# Nanobody mutations against a Listeria ImmA/IrrE peptidase

The target is an ImmA/IrrE family metallo-endopeptidase from Listeria monocytogenes. Its binding site spans several helices and adjoining loops, where acidic side chains lie among hydrophobic patches.

Target sequence: MEMSEYIQQQIKKLVNIHETRNPFIIAKEKRILVLKEDLGEVYGYYNRVNRIKMIHLNNRFPEERQLFTCAHELCHALIHHDENTPQLSKQTIVSEWKVEKEANYFATQLLIDESHLEHYIDTIDKIISFYGLPEEMKKYL

Starting nanobody (VHH): EVQLVESGGGLVQAGESLRLSCAASGSIERFNMIGWYRQPPGKQREGVAAIFINSLTSYAESVKGRFAISKANAKNTVYLQMNSLRPEDTAVYYCKVRYAYRDYWGQGTQVTVSS

Modelled complex:
Amino acid sequence: MEMSEYIQQQIKKLVNIHETRNPFIIAKEKRILVLKEDLGEVYGYYNRVNRIKMIHLNNRFPEERQLFTCAHELCHALIHHDENTPQLSKQTIVSEWKVEKEANYFATQLLIDESHLEHYIDTIDKIISFYGLPEEMKKYL
Amino acid sequence: EVQLVESGGGLVQAGESLRLSCAASGSIERFNMIGWYRQPPGKQREGVAAIFINSLTSYAESVKGRFAISKANAKNTVYLQMNSLRPEDTAVYYCKVRYAYRDYWGQGTQVTVSS
């Protein structure tokens, strides 16, 4: 699958360069600002102002949702930076738009490090729970 | 390179408690997952408990309710509190991280639970 191969290559490069899968640390090392604020029902979004890349996270959601959202928006910051990208929300997390599918795949593949294989995690439902991923990410496994 | 050093093992009676520590040479915030594993005598190494970077935890069914994993980021240390120990918990206990695409293991600490 061309999309999955390209995204996996980008993740491999990032993890090798930054020696981490933590999207907050990758963002910091890439000089991407991460701002936490109240965004109502929006999980987060990416924008750029005066060449400064910014990831905006909603501090009203649990840390595992903020972690996933940061990974999702990191894909926009690194791969989709010249494109219009939508705000991530409960409604748009299932978007079939290419950039959103790529960002969901990127986030899921960045956060899954296969450690679950050694902890009796053997179903897709358990993998989602183990990594704190949104339920909608099952289709990317 | 990441170095991991376990401590806190020993010989205890069934029903007693032990607290294991895993000290890391670097920031544990860089690890996506930190796990405790054990190798019982004559058996394969098995996962016991894991803690994710957002503090979500997972446990093997055999230890749920008795063991608790936690971390102290400021000390770069992960803990395993083991309560109500049983003879079948006898094993060498290891901590492990996956950092980039390489696994880093501690040297292990022996836990022996006598009846």

All structures and effects on binding described here come from computation rather than experiment. Residues are numbered sequentially along each chain, not by an antibody scheme. Each candidate adds one nanobody mutation to the template, the best design so far, and is compared with it.

## 1. Ser58Asp

Ser58Asp in CDR2 ranks far lower and is dropped. The serine rests against target Phe130, whereas the aspartate variant cannot be placed reliably on the target. A negative charge beside that aromatic ring is plausibly costly, since a carboxylate resists losing its surrounding water.

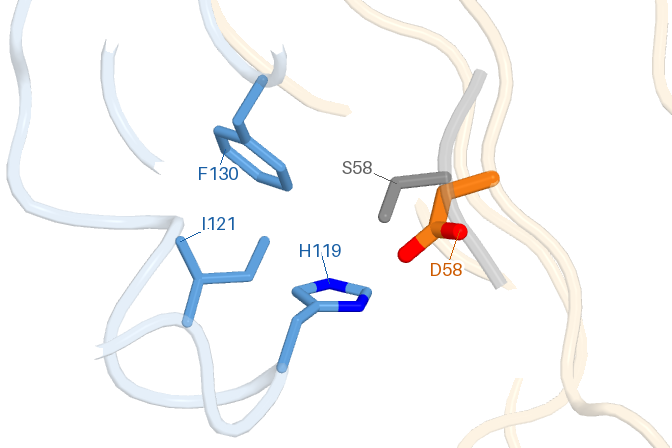
Ser58Asp is shown with the old side chain in gray, the new one in orange, and target His119, Ile121 and Phe130 in blue. Here and below, any dashes link polar atoms that lie close in one sampled model; the discussion ignores those that don't recur across predictions.

## 2. Tyr101Gly

Tyr101Gly in CDR3 is expected to reduce affinity, so the template stands. The tyrosine lies against Lys12 and Val15 on a target helix. Glycine makes no lasting contact, which suggests that covering this surface matters.

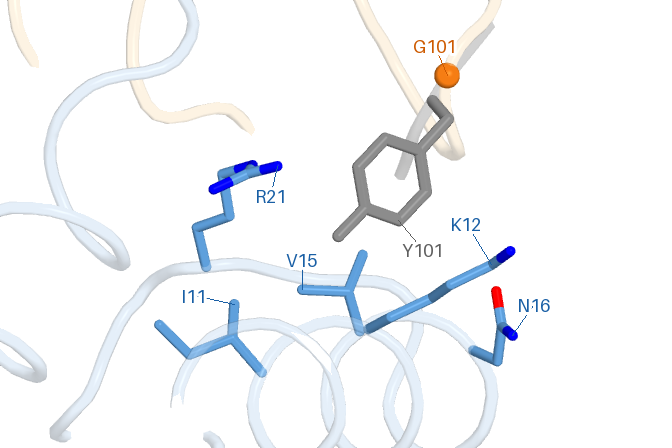
Tyr101Gly is shown beside target Lys12, Val15, Asn16 and Arg21.

## 3. Tyr101Trp

Tyr101Trp gives a better predicted binder and becomes the template. Tryptophan keeps the packing against target Lys12 and Val15, reaches Arg21 and forms a hydrogen bond with Asn16. Its larger ring system, which carries a hydrogen-bond donor, appears well suited to this partly polar patch.

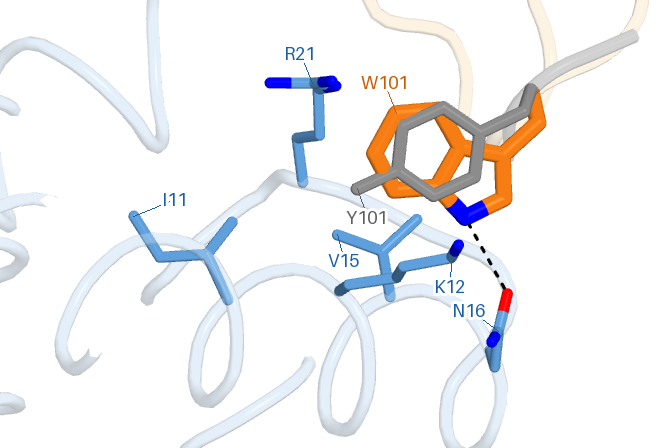
Tyr101Trp is shown beside target Lys12, Val15, Asn16 and Arg21.

## 4. Arg98His

With Arg98His in CDR3, the candidate ranks far lower, and arginine stays. Arg98 forms a salt bridge with target Glu118, hydrogen-bonds to the Asp113 backbone and touches Ser115. The variant has no dependable binding pose. Histidine is shorter and mostly neutral, so it probably cannot replace these interactions.

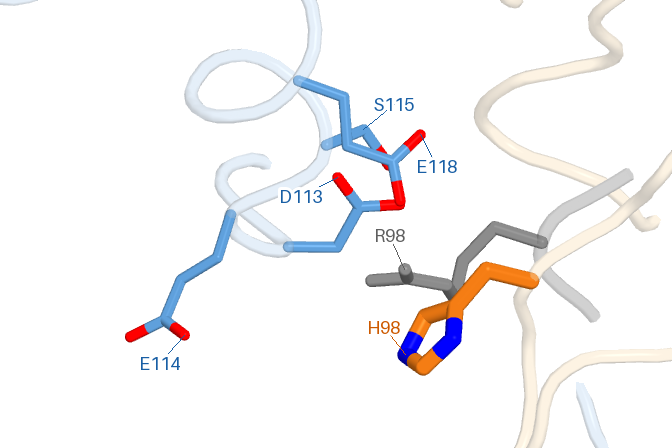
Arg98His appears with target Asp113, Glu114, Ser115 and Glu118.

## 5. Lys96Tyr

Lys96Tyr in CDR3 is expected to reduce affinity sharply and is discarded. Lys96 also forms a salt bridge with target Glu118, and with tyrosine the nanobody's placement becomes uncertain. The lysine's charge may be especially useful because the nanobody's own Asp103 sits close to that glutamate and would tend to repel it.

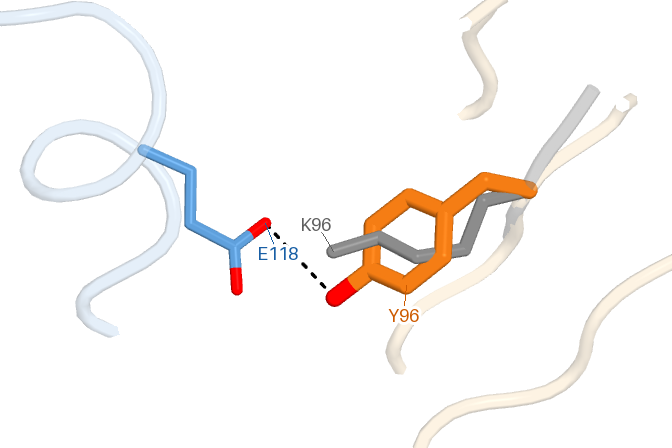
Lys96Tyr appears with target Glu118.

## 6. Ser58Ile

Ser58Ile makes a poorer predicted binder and is not kept. In this template, serine touches target Ile121 and Phe130, while isoleucine touches His119 and Phe130. Nanobody Tyr37 and Ala50 lose their packing against His119, and nanobody Asn32 loses its hydrogen bond to the target Leu111 backbone. The bulkier side chain may gain its contact by displacing its neighbors.

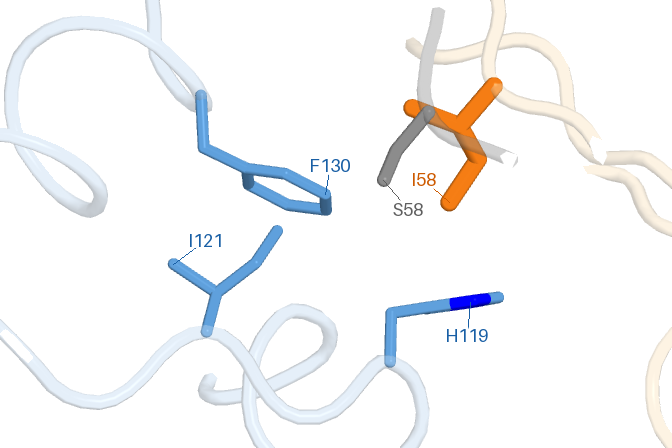
Ser58Ile is drawn with target His119, Ile121 and Phe130.

## 7. Leu56Thr

Leu56Thr in CDR2 ranks far lower, leaving the template unchanged. Leucine lies against target Phe130, but no convincing pose emerges with threonine. A shorter, more polar side chain may remove hydrophobic support that this loop needs.

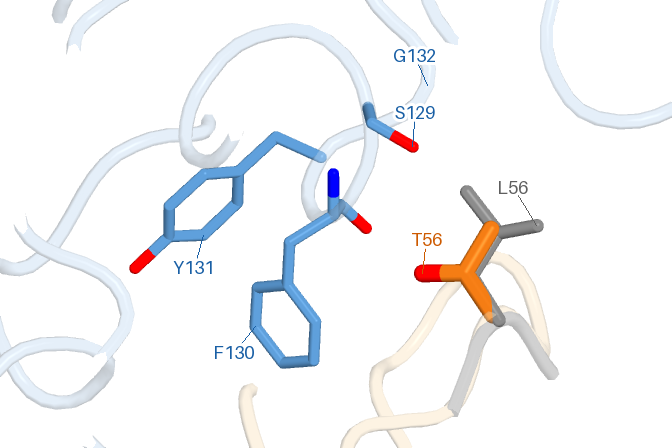
The Leu56Thr variant is laid onto the earlier design's pose, beside target Ser129, Phe130, Tyr131 and Gly132.

## 8. Tyr99Lys

Tyr99Lys in CDR3 is expected to enhance affinity and joins Trp101 in the template. Tyrosine simply leans on Glu19 in a target loop. Lysine preserves that contact and adds a salt bridge, so charge pairing is the likely source of the gain.

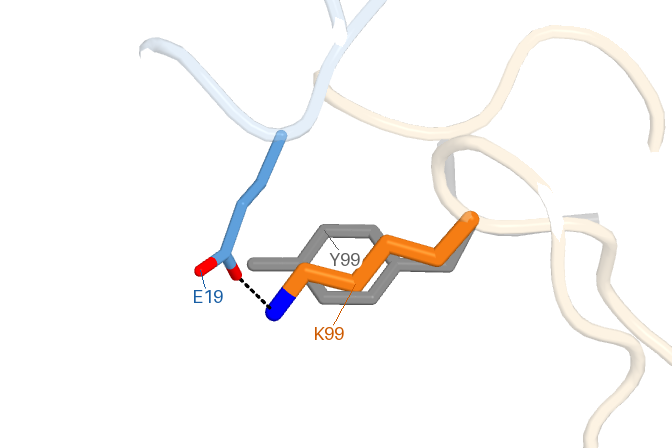
Tyr99Lys is drawn with target Glu19.

## 9. Phe52Trp

Phe52Trp in CDR2 ranks lower and is set aside. Phenylalanine contacts target Tyr131, and tryptophan reaches Asp113 as well. However, Tyr37 in the nanobody framework loses its packing against target Glu118 and His119, along with its hydrogen bond to His119. The larger ring may shift how the nanobody sits.

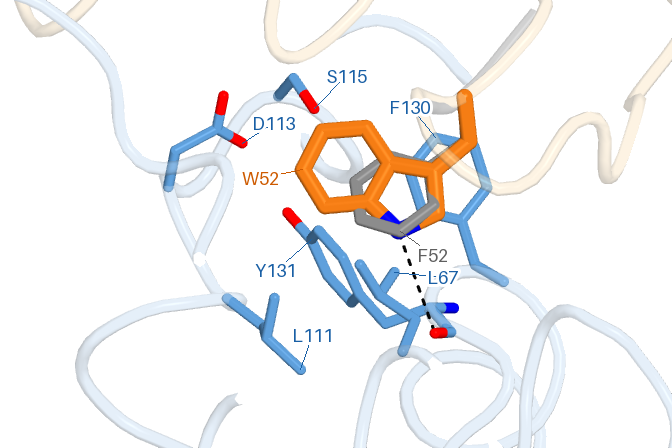
Phe52Trp is shown among target Leu111, Asp113, Phe130 and Tyr131.

## 10. Ser58Thr

Ser58Thr yields a better predicted binder and is carried forward. Threonine retains serine's contact with target Phe130 and adds His119, although nanobody Ala50 no longer touches Phe130. Isoleucine reaches the same target residues yet ranks lower in candidate 6, so those contacts alone do not explain the gain. The position seems to suit a modest increase in size that keeps a neutral hydroxyl.

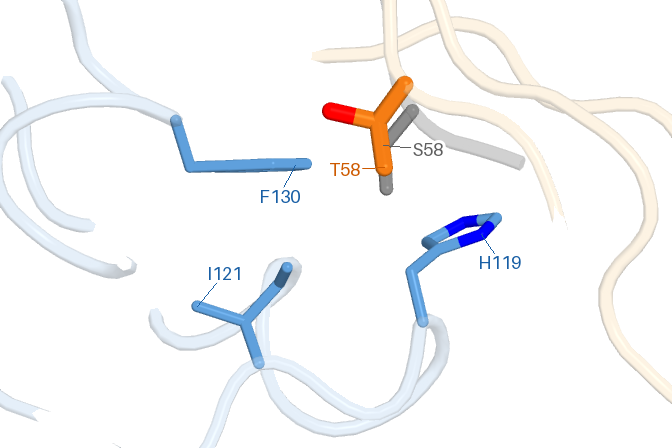
Ser58Thr is drawn with target His119, Ile121 and Phe130.

## 11. Phe52Trp

On the template containing Thr58, Phe52Trp is expected to reduce affinity, and phenylalanine stays. Both rings pack against target Leu111 and Tyr131, and tryptophan adds a hydrogen bond to the Tyr131 backbone. These contacts do not account for the decline, though the same result on two templates suggests that tryptophan is too bulky here.

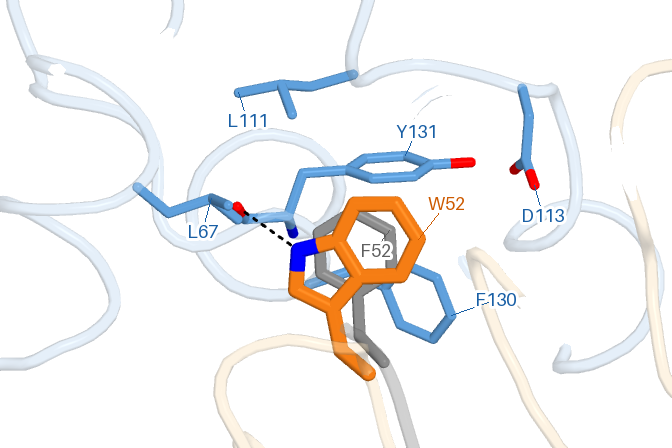
Phe52Trp is shown among target Leu67, Leu111, Phe130 and Tyr131.

## 12. Leu56Ile

Leu56Ile leaves predicted affinity about the same, so the template keeps leucine. In this background, either side chain rests against target Glu64. Given the threonine result, hydrophobic bulk seems to matter more here than where the side chain branches.

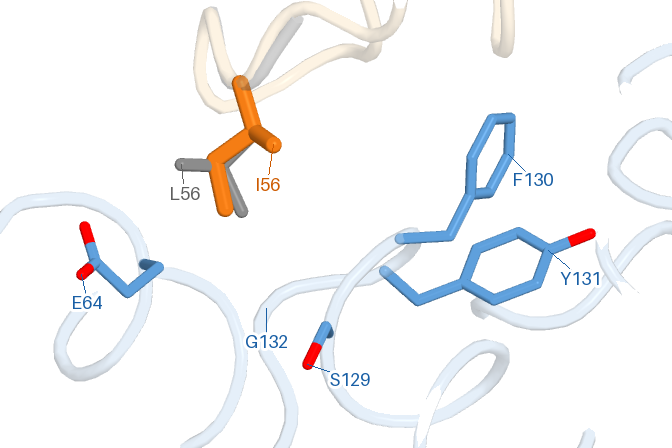
Leu56Ile appears with target Glu64, Ser129, Phe130 and Tyr131.

## 13. Ala100Glu

Ala100Glu in CDR3 produces a much poorer predicted binder and is dropped. Alanine sits against target Glu19, whereas glutamate only grazes Val15, Asn16 and Glu19. Elsewhere, nanobody Tyr37 and Ala50 lose their packing against target His119, and nanobody Phe52 trades target Leu111 for Phe130. Repulsion from Glu19 plausibly unsettles the wider interface.

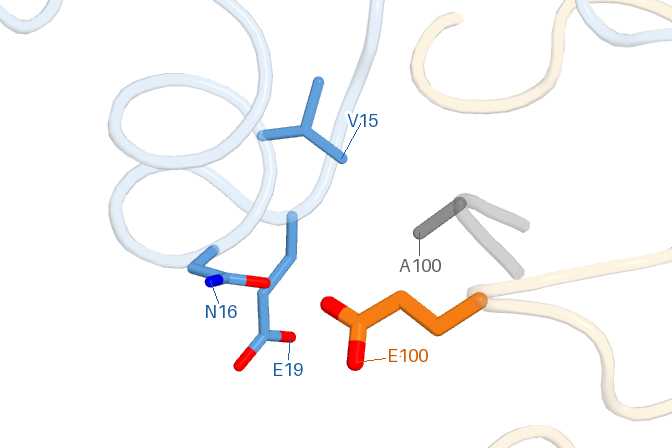
Ala100Glu is shown with the old binder laid onto the new pose, near target Val15, Asn16 and Glu19.

## 14. Lys99Ala

Lys99Ala ranks far lower, and lysine is retained. Alanine loses both the salt bridge and the packing with target Glu19 and finds no stable contact in their place. This supports the inference from Tyr99Lys that a long, positive side chain suits the position.

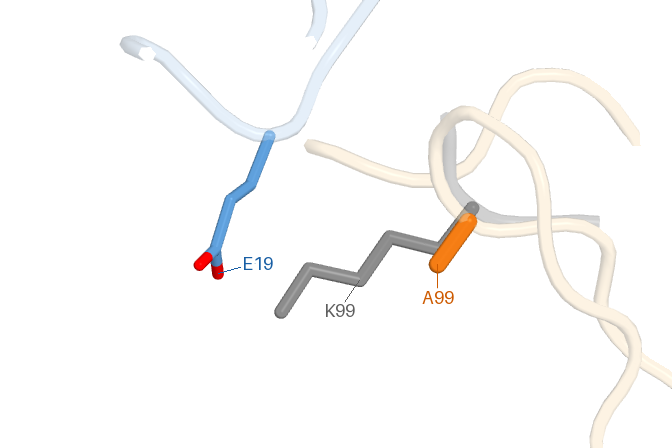
Lys99Ala is drawn with target Glu19.

## 15. Phe52Val

Phe52Val ranks about level with the template and is not adopted. Valine touches target Phe130 in place of Leu111 and Tyr131, while nanobody Ile53 loses contact with target Leu67. An aromatic ring therefore seems unnecessary here, perhaps because a smaller hydrophobic residue finds alternative packing.

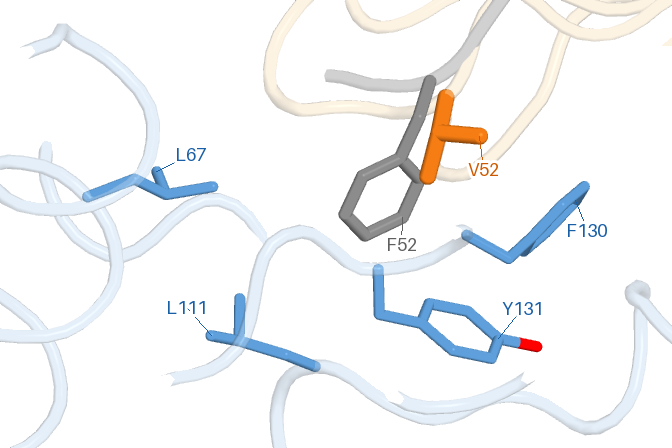
Phe52Val is shown among target Leu67, Leu111, Phe130 and Tyr131.

## 16. Glu29Lys

Glu29Lys in CDR1 is expected to reduce affinity greatly, so glutamate stays. Both residues hydrogen-bond to target Asn22 through their backbone, so the local contacts do not explain the drop. Nanobody Asn54 does lose its hydrogen bond to the target Tyr131 backbone, which may point to an indirect effect of the charge reversal.

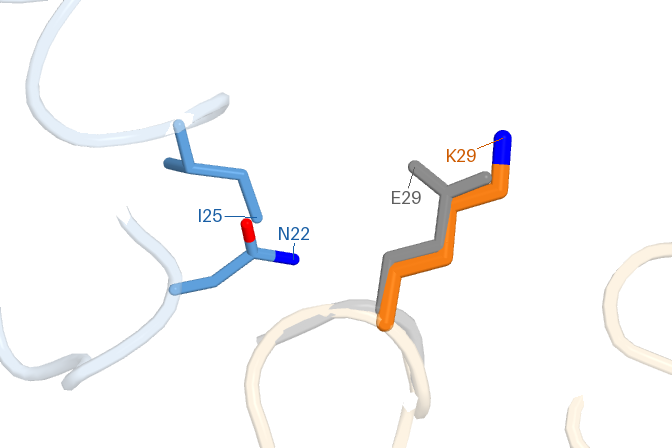
Glu29Lys appears with target Asn22 and Ile25.

## The resulting design

The best design combines Ser58Thr, Tyr99Lys and Tyr101Trp. It ranks far higher than the starting nanobody, and its interface is predicted with confidence.

Final sequence: EVQLVESGGGLVQAGESLRLSCAASGSIERFNMIGWYRQPPGKQREGVAAIFINSLTTYAESVKGRFAISKANAKNTVYLQMNSLRPEDTAVYYCKVRKAWRDYWGQGTQVTVSS

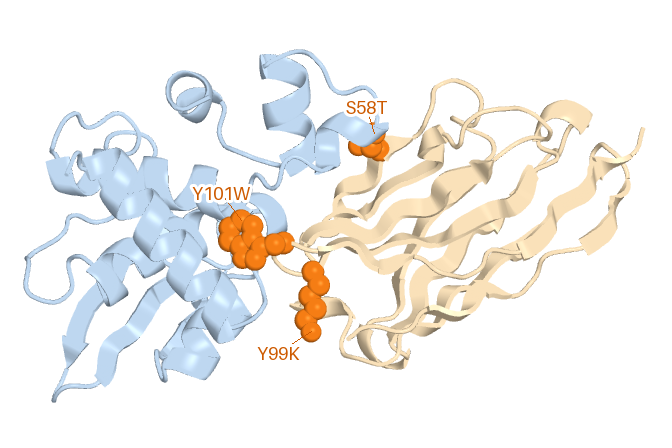
The whole final complex shows the target in pale blue, the nanobody in pale orange and the side chains that differ from the start as orange spheres.

## What this target wants from a binder

The predictions favor long, positive CDR3 side chains facing the target's acids: Lys96 and Arg98 at target Glu118, and Lys99 at target Glu19. They also favor tryptophan at nanobody position 101, covering the target patch around Val15 and Asn16.

In CDR2, they favor small, neutral threonine at 58, leucine or isoleucine at 56, and phenylalanine or valine at 52. Nanobody Arg30, Asn32, Tyr37 and Asn54 supply modelled hydrogen bonds, although no mutation tests them directly.

The predictions argue against acidic residues at nanobody positions 58 and 100, removing the positive charge at 96, 98 or 99, and reversing the charge at 29. They also disfavor the extra bulk of Trp52 or Ile58 and the smaller Thr56 or Gly101.